Side-chain choices for a minibinder against a DUF2513 domain-containing protein

An exposed strand offers backbone groups that need hydrogen-bond partners, while the greasy and charged side chains around it make different demands. A binder has to repay the cost of stripping water from this mixed surface. That is the problem posed by this site on a DUF2513 domain-containing protein from Acetobacteraceae.

Target sequence: MRRDMDLVRQLLLKLEGIEKGPHDVLLIGGNSEEVAVDGRTSDEIYFHLTKIEEAGFLERVGGGAMTAVTFRALSWKGQEFLDTIRDDSIWKKTKEKAGSASFDILAAVAKAVIKDRIKSLTGLDIG

Starting minibinder, 64 residues: HPPRLPMIRFDLERLRGAAKRGAEAREELASEVERQFEEQYGDESPFSAREIRQVIEAILRALA

The two are predicted to dock like this:
């Protein structure tokens, strides 16, 4: 199964939106209603949750090899990645310029698209 | 589409409490989490209840 970065983005948005307290630890499977995406199977969702965790985008309690998806919050790295791609117009433009690419390349292209947009709207060049 | 299942939610303070009370308390909590996961997901998860138990045991060791 190949990574689908649209699904990665949708899952990050869903994970960010889960209502939880600061002391909650969540165990999430591919068939959990909180991460359901229309037209996606539980196997697809599970696969992409494992890639999100492998990328270091989740804060976990404890450590070790992944045998389940555990979740306290998006990690700092995960939150920063999501913030660069959360806007639909930024994401569309990023995919147009980058195609299918690694997380690092998508983030770099998205940052360039954000910088261009700010310059167009305000005249401010944030180099 | 098959029915979706709610995620399993645990209180971190409950995990910390069990971790500090010793091996019997850790075992009791890990067994309860395994049972709850199997009850909630059964065979519909890519994870087994045993794998979930192993994750909880690792968390409890880290918090102890």
């Amino acid at each position: 199964m190949r990574r689908d970065m649209d699904l990665v983005r949708q899952l990050l948005l869903k994970l960010e939106g889960i209502e939880k307290g600061p002391h909650d630890v969540l165990l999430i499977g591919g068939n959990s209603e909180e991460v359901a995406v229309d037209g996606r199977t539980s196997d697809e969702i599970y696969f992409h949750l494992t890639k999100i965790e492998e990328a270091g985008f989740l804060e976990r309690v404890g450590g070790g090899a992944m045998t389940a998806v555990t979740f306290r919050a998006l990690s700092w790295k995960g939150q920063e990645f999501l913030d660069t791609i959360r806007d639909d117009s930024i994401w569309k433009k990023t995919k147009e310029k980058a195609g299918s690419a690694s997380f690092d390349i998508l983030a770099a292209v998205a940052k360039a698209v954000i910088k261009d947009r700010i310059k167009s709207l305000t005249g401010l060049d944030i180099g | 589409h098959p029915p979706r299942l709610p995620m399993i939610r645990f209180d971190l303070e409950r995990l910390r409490g069990a971790a500090k009370r010793g091996a019997e308390a850790r075992e009791e909590l890990a067994s309860e989490v395994e049972r709850q996961f199997e009850e909630q997901y059964g065979d519909e998860s890519p994870f087994s209840a045993r794998e979930i138990r192993q994750v909880i045991e690792a968390i409890l060791r880290a918090l102890a």

Every structure here, like every gain, loss or neutral effect, is a computational estimate rather than a measurement. Each mutant is made from and compared with the template, meaning the best design so far. Residues belong to the binder unless marked as the target's.

1. Problem: What follows from the loop changes Arg4Pro + Phe47Trp? Solution: Predicted affinity decreases, and the starting design remains the template. There, Arg4 rests against target Asn31, Glu33 and Ala36, and Phe47 against target Gly29 and Ala68. The mutant cannot be placed reliably, so its contacts are unknown. Losing a positive charge near a glutamate may hurt, but this comparison cannot separate the two changes.

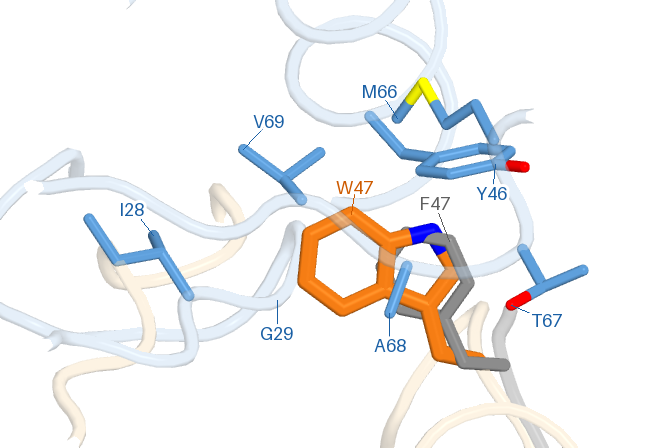
Phe47Trp near target Gly29, Met66 and Ala68, with the mutant laid onto the template's pose, the old side chain gray, the new one orange and target residues blue. Here and below, any dashes link polar atoms that lie close in one sampled model; a bond that most other predictions lack is treated as absent in the text.

2. Problem: How does Ile8Val + Phe47Trp, in the strand and a loop, fare? Solution: It outperforms the template in silico and replaces it. Val8 keeps isoleucine's backbone hydrogen bonding and packing with target Leu27. Trp47 retains target Gly29 and Ala68 and also reaches Leu27, Ile28 and Met66, while Glu51 gains contact with target Met66. The larger ring plausibly covers more nonpolar surface, although Val8 may contribute.

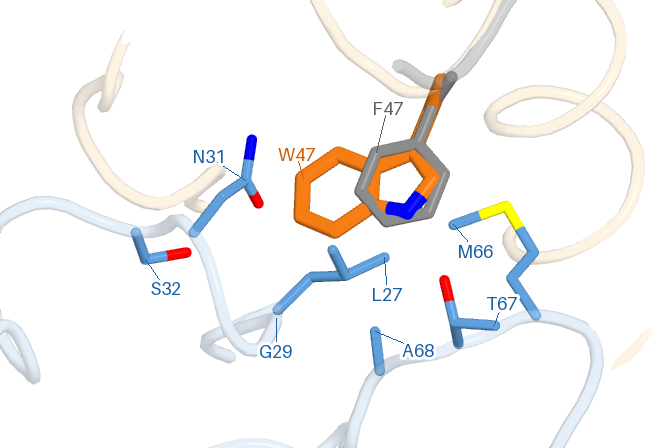
Phe47Trp among target Leu27, Gly29, Met66 and Ala68, with the earlier binder laid onto the new pose.

3. Problem: What is expected of Arg4Glu + Leu12Phe, in a loop and the first helix? Solution: The pair is predicted to impair binding and is dropped. Arg4 donates hydrogen bonds to the backbone of target Gly30 and Arg40, and Leu12 nestles against target His23, Val25 and Arg72. No trustworthy pose emerges for the mutant. Glutamate cannot donate those bonds, and phenylalanine may fit leucine's space poorly.

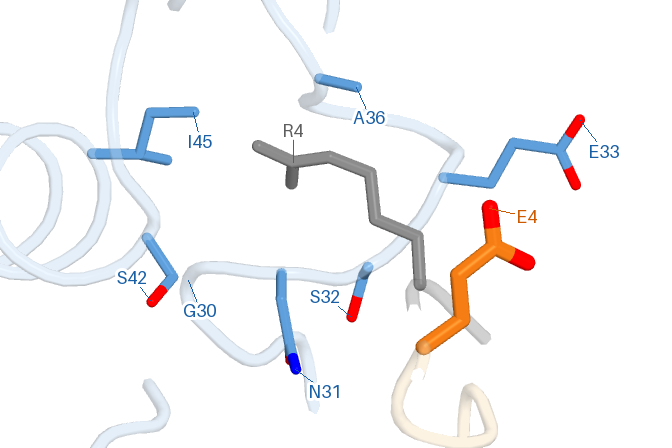
Arg4Glu beside target Gly30, Asn31, Glu33 and Ala36.

4. Problem: What does Leu5Lys + Phe10Val + Leu12His do across the opening loop, strand and first helix? Solution: Predicted affinity decreases sharply, so the template stands. All three original residues form backbone hydrogen bonds: Leu5 with target Asn31 and Glu33, Phe10 with target Val25, and Leu12 with target His23. The mutant's placement is uncertain, but a smaller Val10 and more polar His12 might weaken the packing around target Val25 that supports this pairing.

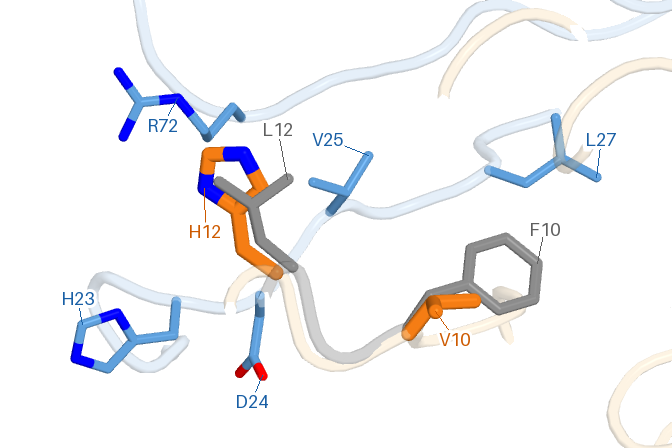
Leu12His and Phe10Val with target His23, Val25, Leu27 and Arg72.

5. Problem: How does Glu13Arg + Ala58Ser, in the first and third helices, compare? Solution: It is predicted to be advantageous and becomes the template. Arg13 still leans on target His23, though glutamate's hydrogen bond to it disappears. Ala58 has no consistent contact, whereas the Ser58 hydroxyl bonds to the backbone of target Gly63. That added anchor is a plausible benefit, but neither change is tested alone.

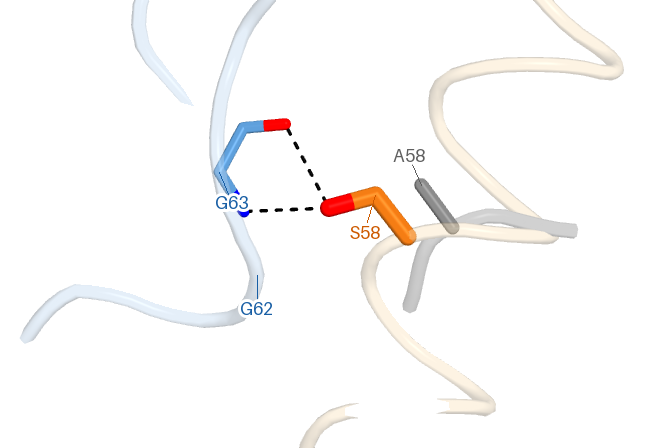
Ala58Ser beside target Gly62 and Gly63.

6. Problem: What happens with Arg9Gln + Asp11Pro + Arg16Glu, in the strand and first helix? Solution: The combination is predicted to be very damaging and is discarded. Arg9 forms a salt bridge with target Asp24 and bonds to the backbone of target Glu19. Asp11 only grazes target His23, and Arg16 lies near the like charge of target Arg72. The mutant has no dependable pose. Losing the bridge and putting proline in a strand may outweigh any relief of repulsion.

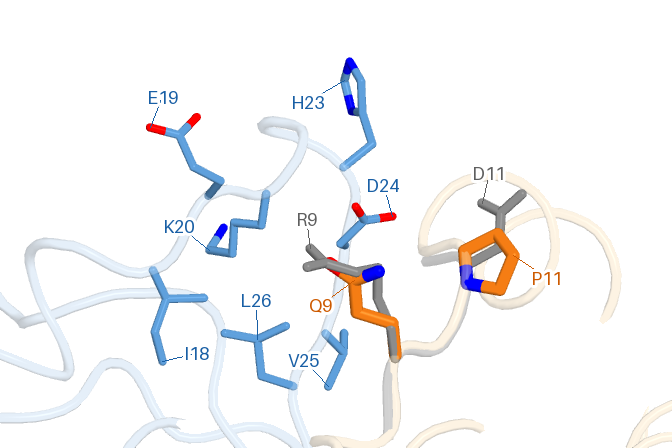
Arg9Gln and Asp11Pro near target Glu19, His23, Asp24 and Leu26.

7. Problem: What is the effect of Arg4Asp + Met7Leu in the opening loop? Solution: The mutant underperforms in silico and is not kept. Asp4 loses arginine's hydrogen bond to target Gly30 and brings negative charge close to target Glu33. Leu7 retains target Leu26, Ile28 and Glu34 but lacks methionine's contact with Ile18 and backbone hydrogen bond to Glu34. Either the repulsion or the lost contacts could be responsible.

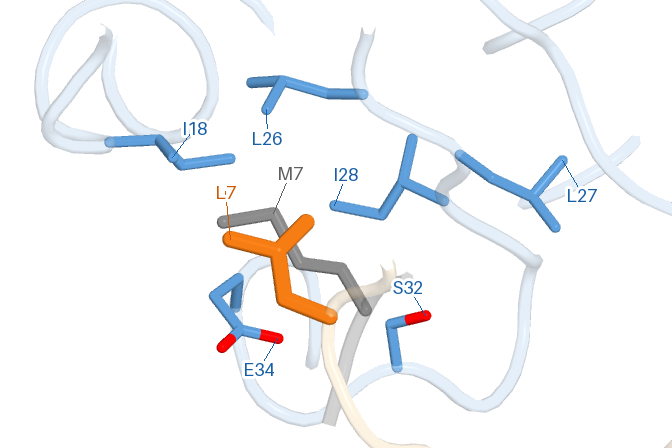
Met7Leu among target Ile18, Leu26, Ile28 and Glu34.

8. Problem: How do two loop asparagines, Met7Asn + Trp47Asn, perform? Solution: They are predicted to be harmful, and the template stays. Asn7 hydrogen-bonds to target Ser32 and Glu34 but loses Ile18 and Ile28. Asn47 bonds to the backbone of target Met66 but gives up tryptophan's broad packing. Val8 and Phe10 also stop packing against target Leu27. The new polar bonds apparently fail to repay the lost nonpolar contact.

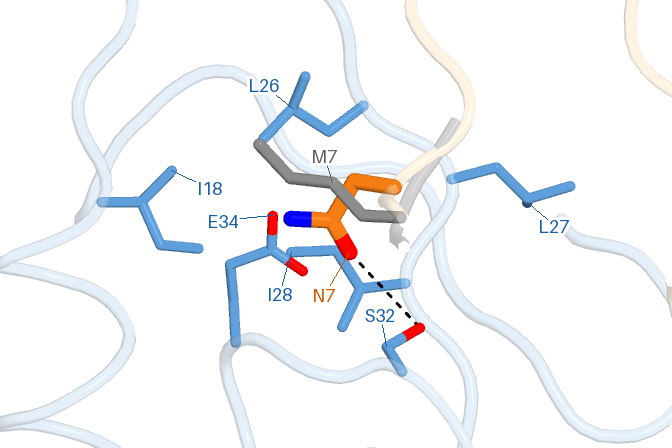
Met7Asn with target Ile18, Leu26, Ser32 and Glu34.

9. Problem: What comes of Met7Phe + Arg13Gly, in the opening loop and first helix? Solution: A large decrease in predicted affinity rules it out. Phe7 touches target Ile18, Leu26 and Glu34 but loses Ile28 and the hydrogen bond to Glu34. Gly13 lets go of target His23, and Val8 and Phe10 lose their packing with target Leu27. The rigid ring may shift the strand, and glycine may loosen the helix.

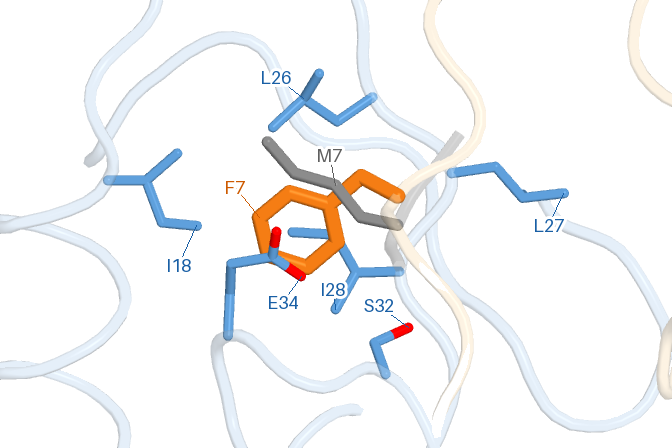
Met7Phe beside target Ile18, Leu26, Ile28 and Glu34.

10. Problem: Where does Asp11Asn + Ser58Thr, in the strand and third helix, leave the design? Solution: The pair is predicted to be tolerated, with no clear gain, so the template is retained. Asn11, like aspartate, only brushes target His23. Thr58 preserves the hydrogen bond to target Gly63 and adds some packing there, suggesting that either small hydroxyl side chain can serve.

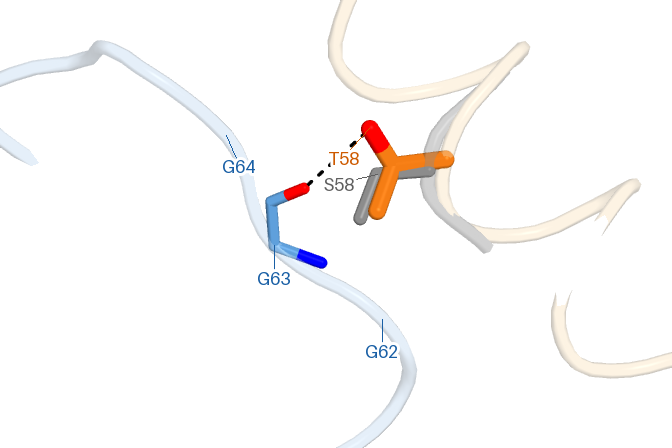
Ser58Thr next to target Gly62, Gly63 and Gly64.

11. Problem: What results from Phe10Glu + Val55Leu, also in the strand and third helix? Solution: It is predicted to impair binding severely and is set aside. In the template, Phe10 covers target Val25 and Leu27, and Val55 meets target Leu27 and Met66. No convincing pose is found for the mutant. Burying a carboxylate on this greasy patch is probably costly, and the larger leucine may add crowding.

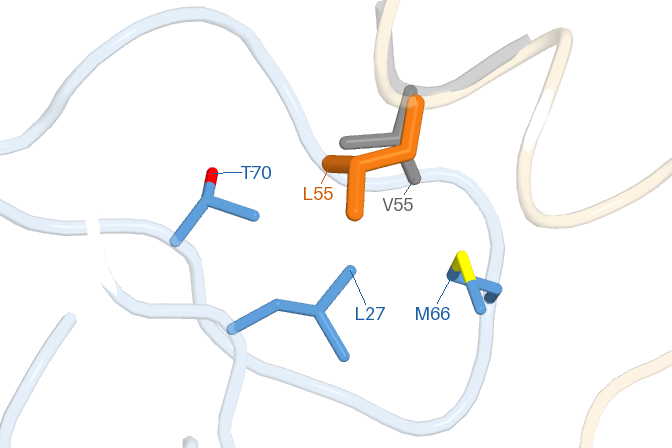
Val55Leu near target Leu27, Met66 and Thr70, with the mutant laid onto the template's pose.

12. Problem: How does Met7Leu + Leu12Arg, in the opening loop and first helix, fare? Solution: Predicted affinity decreases, leaving the template in place. Leu7 again loses target Ile18 and the hydrogen bond to target Glu34. Arg12 keeps leucine's contacts but sets a positive charge beside target Arg72, while Arg16 is no longer close to that residue. The new repulsion may matter, though its share is unresolved.

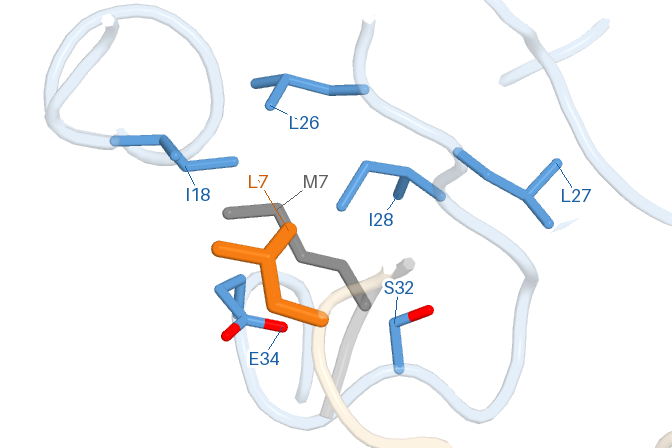
Met7Leu with target Ile18, Leu26, Ile28 and Glu34.

13. Problem: What does Leu5Ile + Arg13Ala do in the same two segments? Solution: It is predicted to be harmless but no better, and is not adopted. Ile5 maintains the backbone hydrogen bonds to target Asn31 and Glu33, which need no particular side chain. Ala13 scarcely reaches target His23, so arginine's packing there seems to add little.

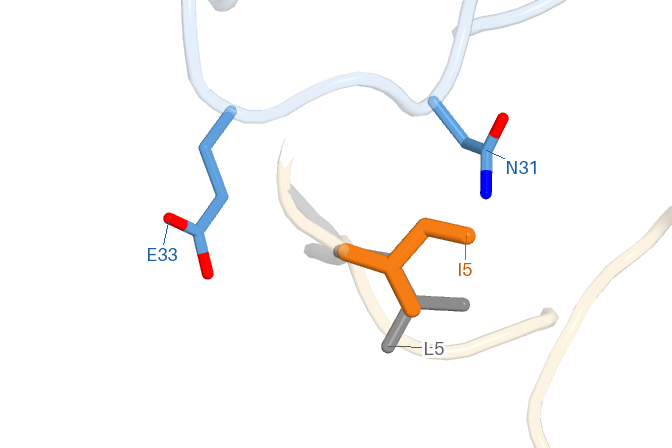
Leu5Ile beside target Asn31 and Glu33.

14. Problem: What follows from the loop changes Leu5Ala + Met7Leu + Glu44Asp? Solution: Predicted affinity increases greatly, and this mutant becomes the template. Ala5 keeps its backbone bond to target Asn31 and now packs against it, but loses the bond to target Glu33. Leu7 contacts only target Glu34, and position 44 has no steady partner before or after. Arg4 trades its hydrogen bond to target Gly30 for a salt bridge with target Glu33, while Pro6 and Phe10 lose some packing. The loop may settle more favorably, but these contacts do not readily explain so large a gain. Met7Leu also appears in two underperforming mutants, so its companions seem to matter.

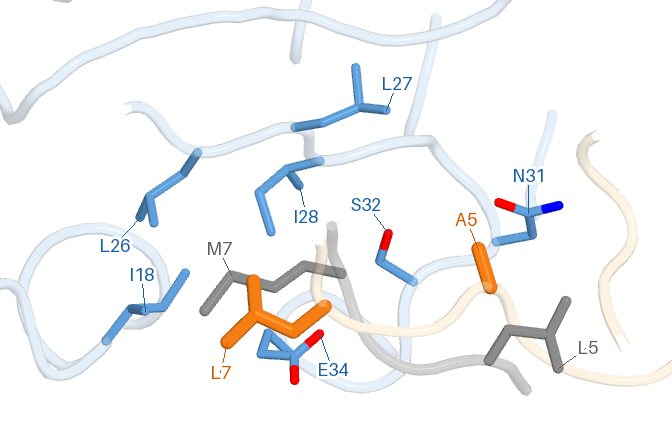
Met7Leu and Leu5Ala among target Leu26, Ile28, Asn31 and Glu34.

15. Problem: How does Arg4Asp + Leu12Glu, in the opening loop and first helix, compare? Solution: It underperforms by a wide margin in silico and is dropped. Asp4 forfeits the salt bridge with target Glu33 and merely skims target Asn31. Glu12 gains a salt bridge with target Arg72 but no longer packs against target His23, and Val55 loses target Met66. One new charge pair apparently cannot offset these losses.

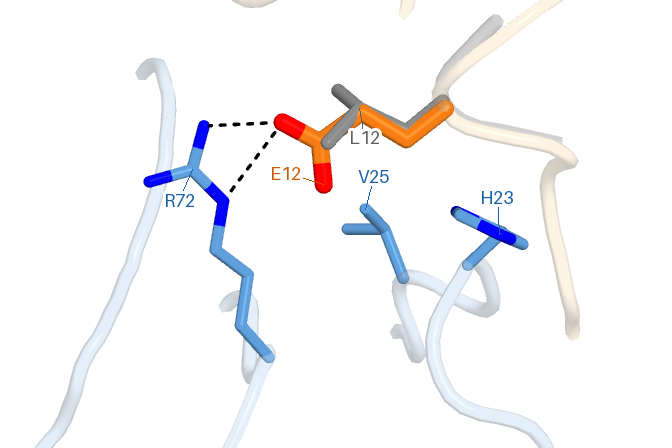
Leu12Glu with target His23, Val25 and Arg72.

16. Problem: What is expected of the loop changes Ala5Asn + Trp47Val? Solution: They are predicted to be very harmful, so the template holds. Asn5 loses the backbone bond to target Asn31. Tryptophan lies against target Leu27 and Met66, whereas Val47 makes only glancing contacts. The Arg4 salt bridge also disappears, along with some packing by Phe10 and Leu12. Valine may be too short, and both loops seem to lose their grip.

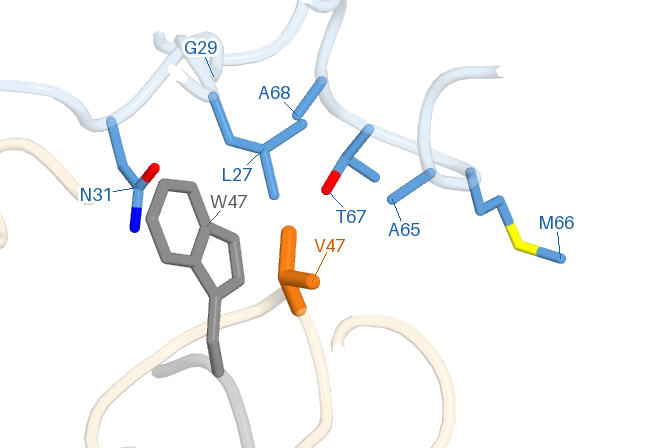
Trp47Val near target Leu27, Ala65, Met66 and Thr67.

17. Problem: What happens with Arg13Tyr + Val55Thr, in the first and third helices? Solution: Predicted affinity decreases steeply, and neither change is kept. Tyr13 has no lasting contact with target His23. Thr55 leaves target Leu27 and Met66 for Gly64, and Phe10 loses its packing with target Val25, although Leu7 and Trp47 gain contacts. Threonine resembles valine in shape, so its hydroxyl may be what suits this nonpolar patch poorly, but Tyr13 could share the blame.

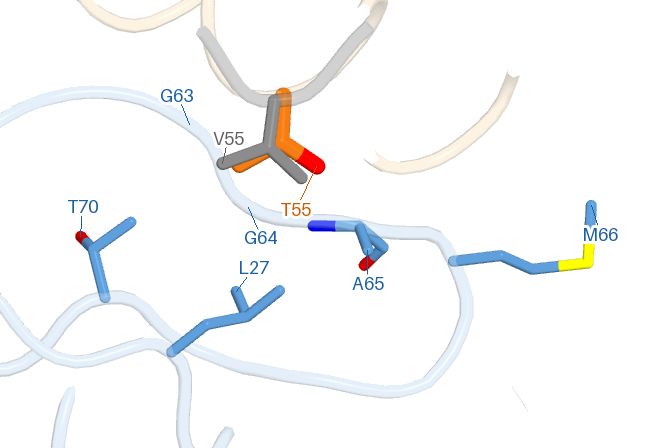
Val55Thr beside target Leu27, Gly64 and Met66.

18. Problem: What is the effect of Arg9Glu + Ser58Thr, in the strand and third helix? Solution: The pair is predicted to be highly damaging, and the template is unchanged. Arg9 pairs with target Asp24, and Ser58 bonds to target Gly63, but the mutant cannot be positioned with confidence. Since Ser58Thr is tolerated in mutant 10, the likelier cause is the charge reversal beside target Asp24.

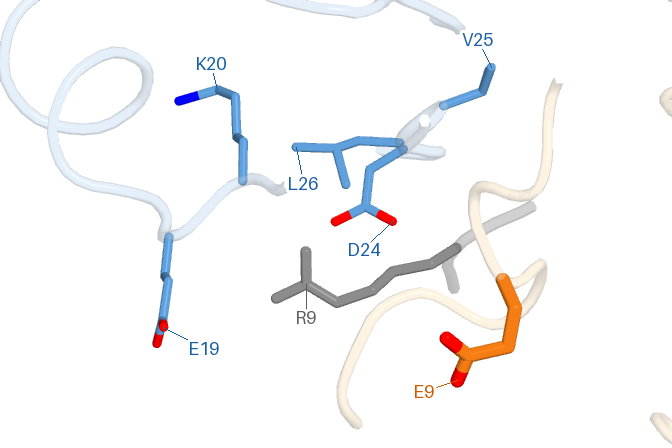
Arg9Glu near target Glu19, Asp24 and Leu26, with the mutant laid onto the template's pose.

The best design overall is mutant 14, which far outperforms the start in silico. It carries Leu5Ala + Met7Leu + Ile8Val + Glu13Arg + Glu44Asp + Phe47Trp + Ala58Ser, and its interface is modelled with confidence.

Final sequence: HPPRAPLVRFDLRRLRGAAKRGAEAREELASEVERQFEEQYGDDSPWSAREIRQVIESILRALA

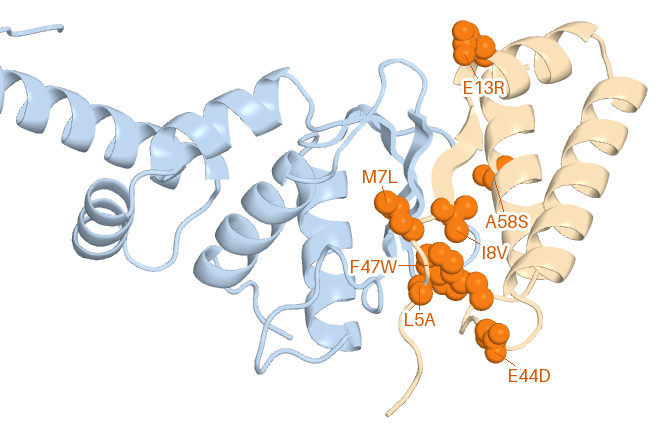
The final complex, with the target pale blue, the binder pale orange and side chains that differ from the start shown as orange spheres.

The predictions favor a binder whose backbone pairs with the target's, through positions 5, 8, 10 and 12 facing target Asn31, Leu27, Val25 and His23, respectively. Around this pairing they favor nonpolar cover: aromatic Phe10 and aliphatic Leu12 over target Val25, Val8 on target Leu27, and broad Trp47 with compact Val55 over target Leu27 and Met66.

Among polar contacts, they favor arginines at 4 and 9, facing target Glu33 and Asp24, and a small hydroxyl side chain at 58 for the backbone of target Gly63. Position 7 does best with methionine, or with leucine alongside Ala5 and Asp44. Asparagine at 11 and alanine at 13 appear acceptable.

Because the changes come in groups, the cautions are inferences. The predictions argue against replacing Arg4 or Arg9, especially with acids, against proline in the strand, against shrinking Trp47, and against polar or charged side chains at 7, 10, 12 and 55, even where they offer a new hydrogen bond or salt bridge.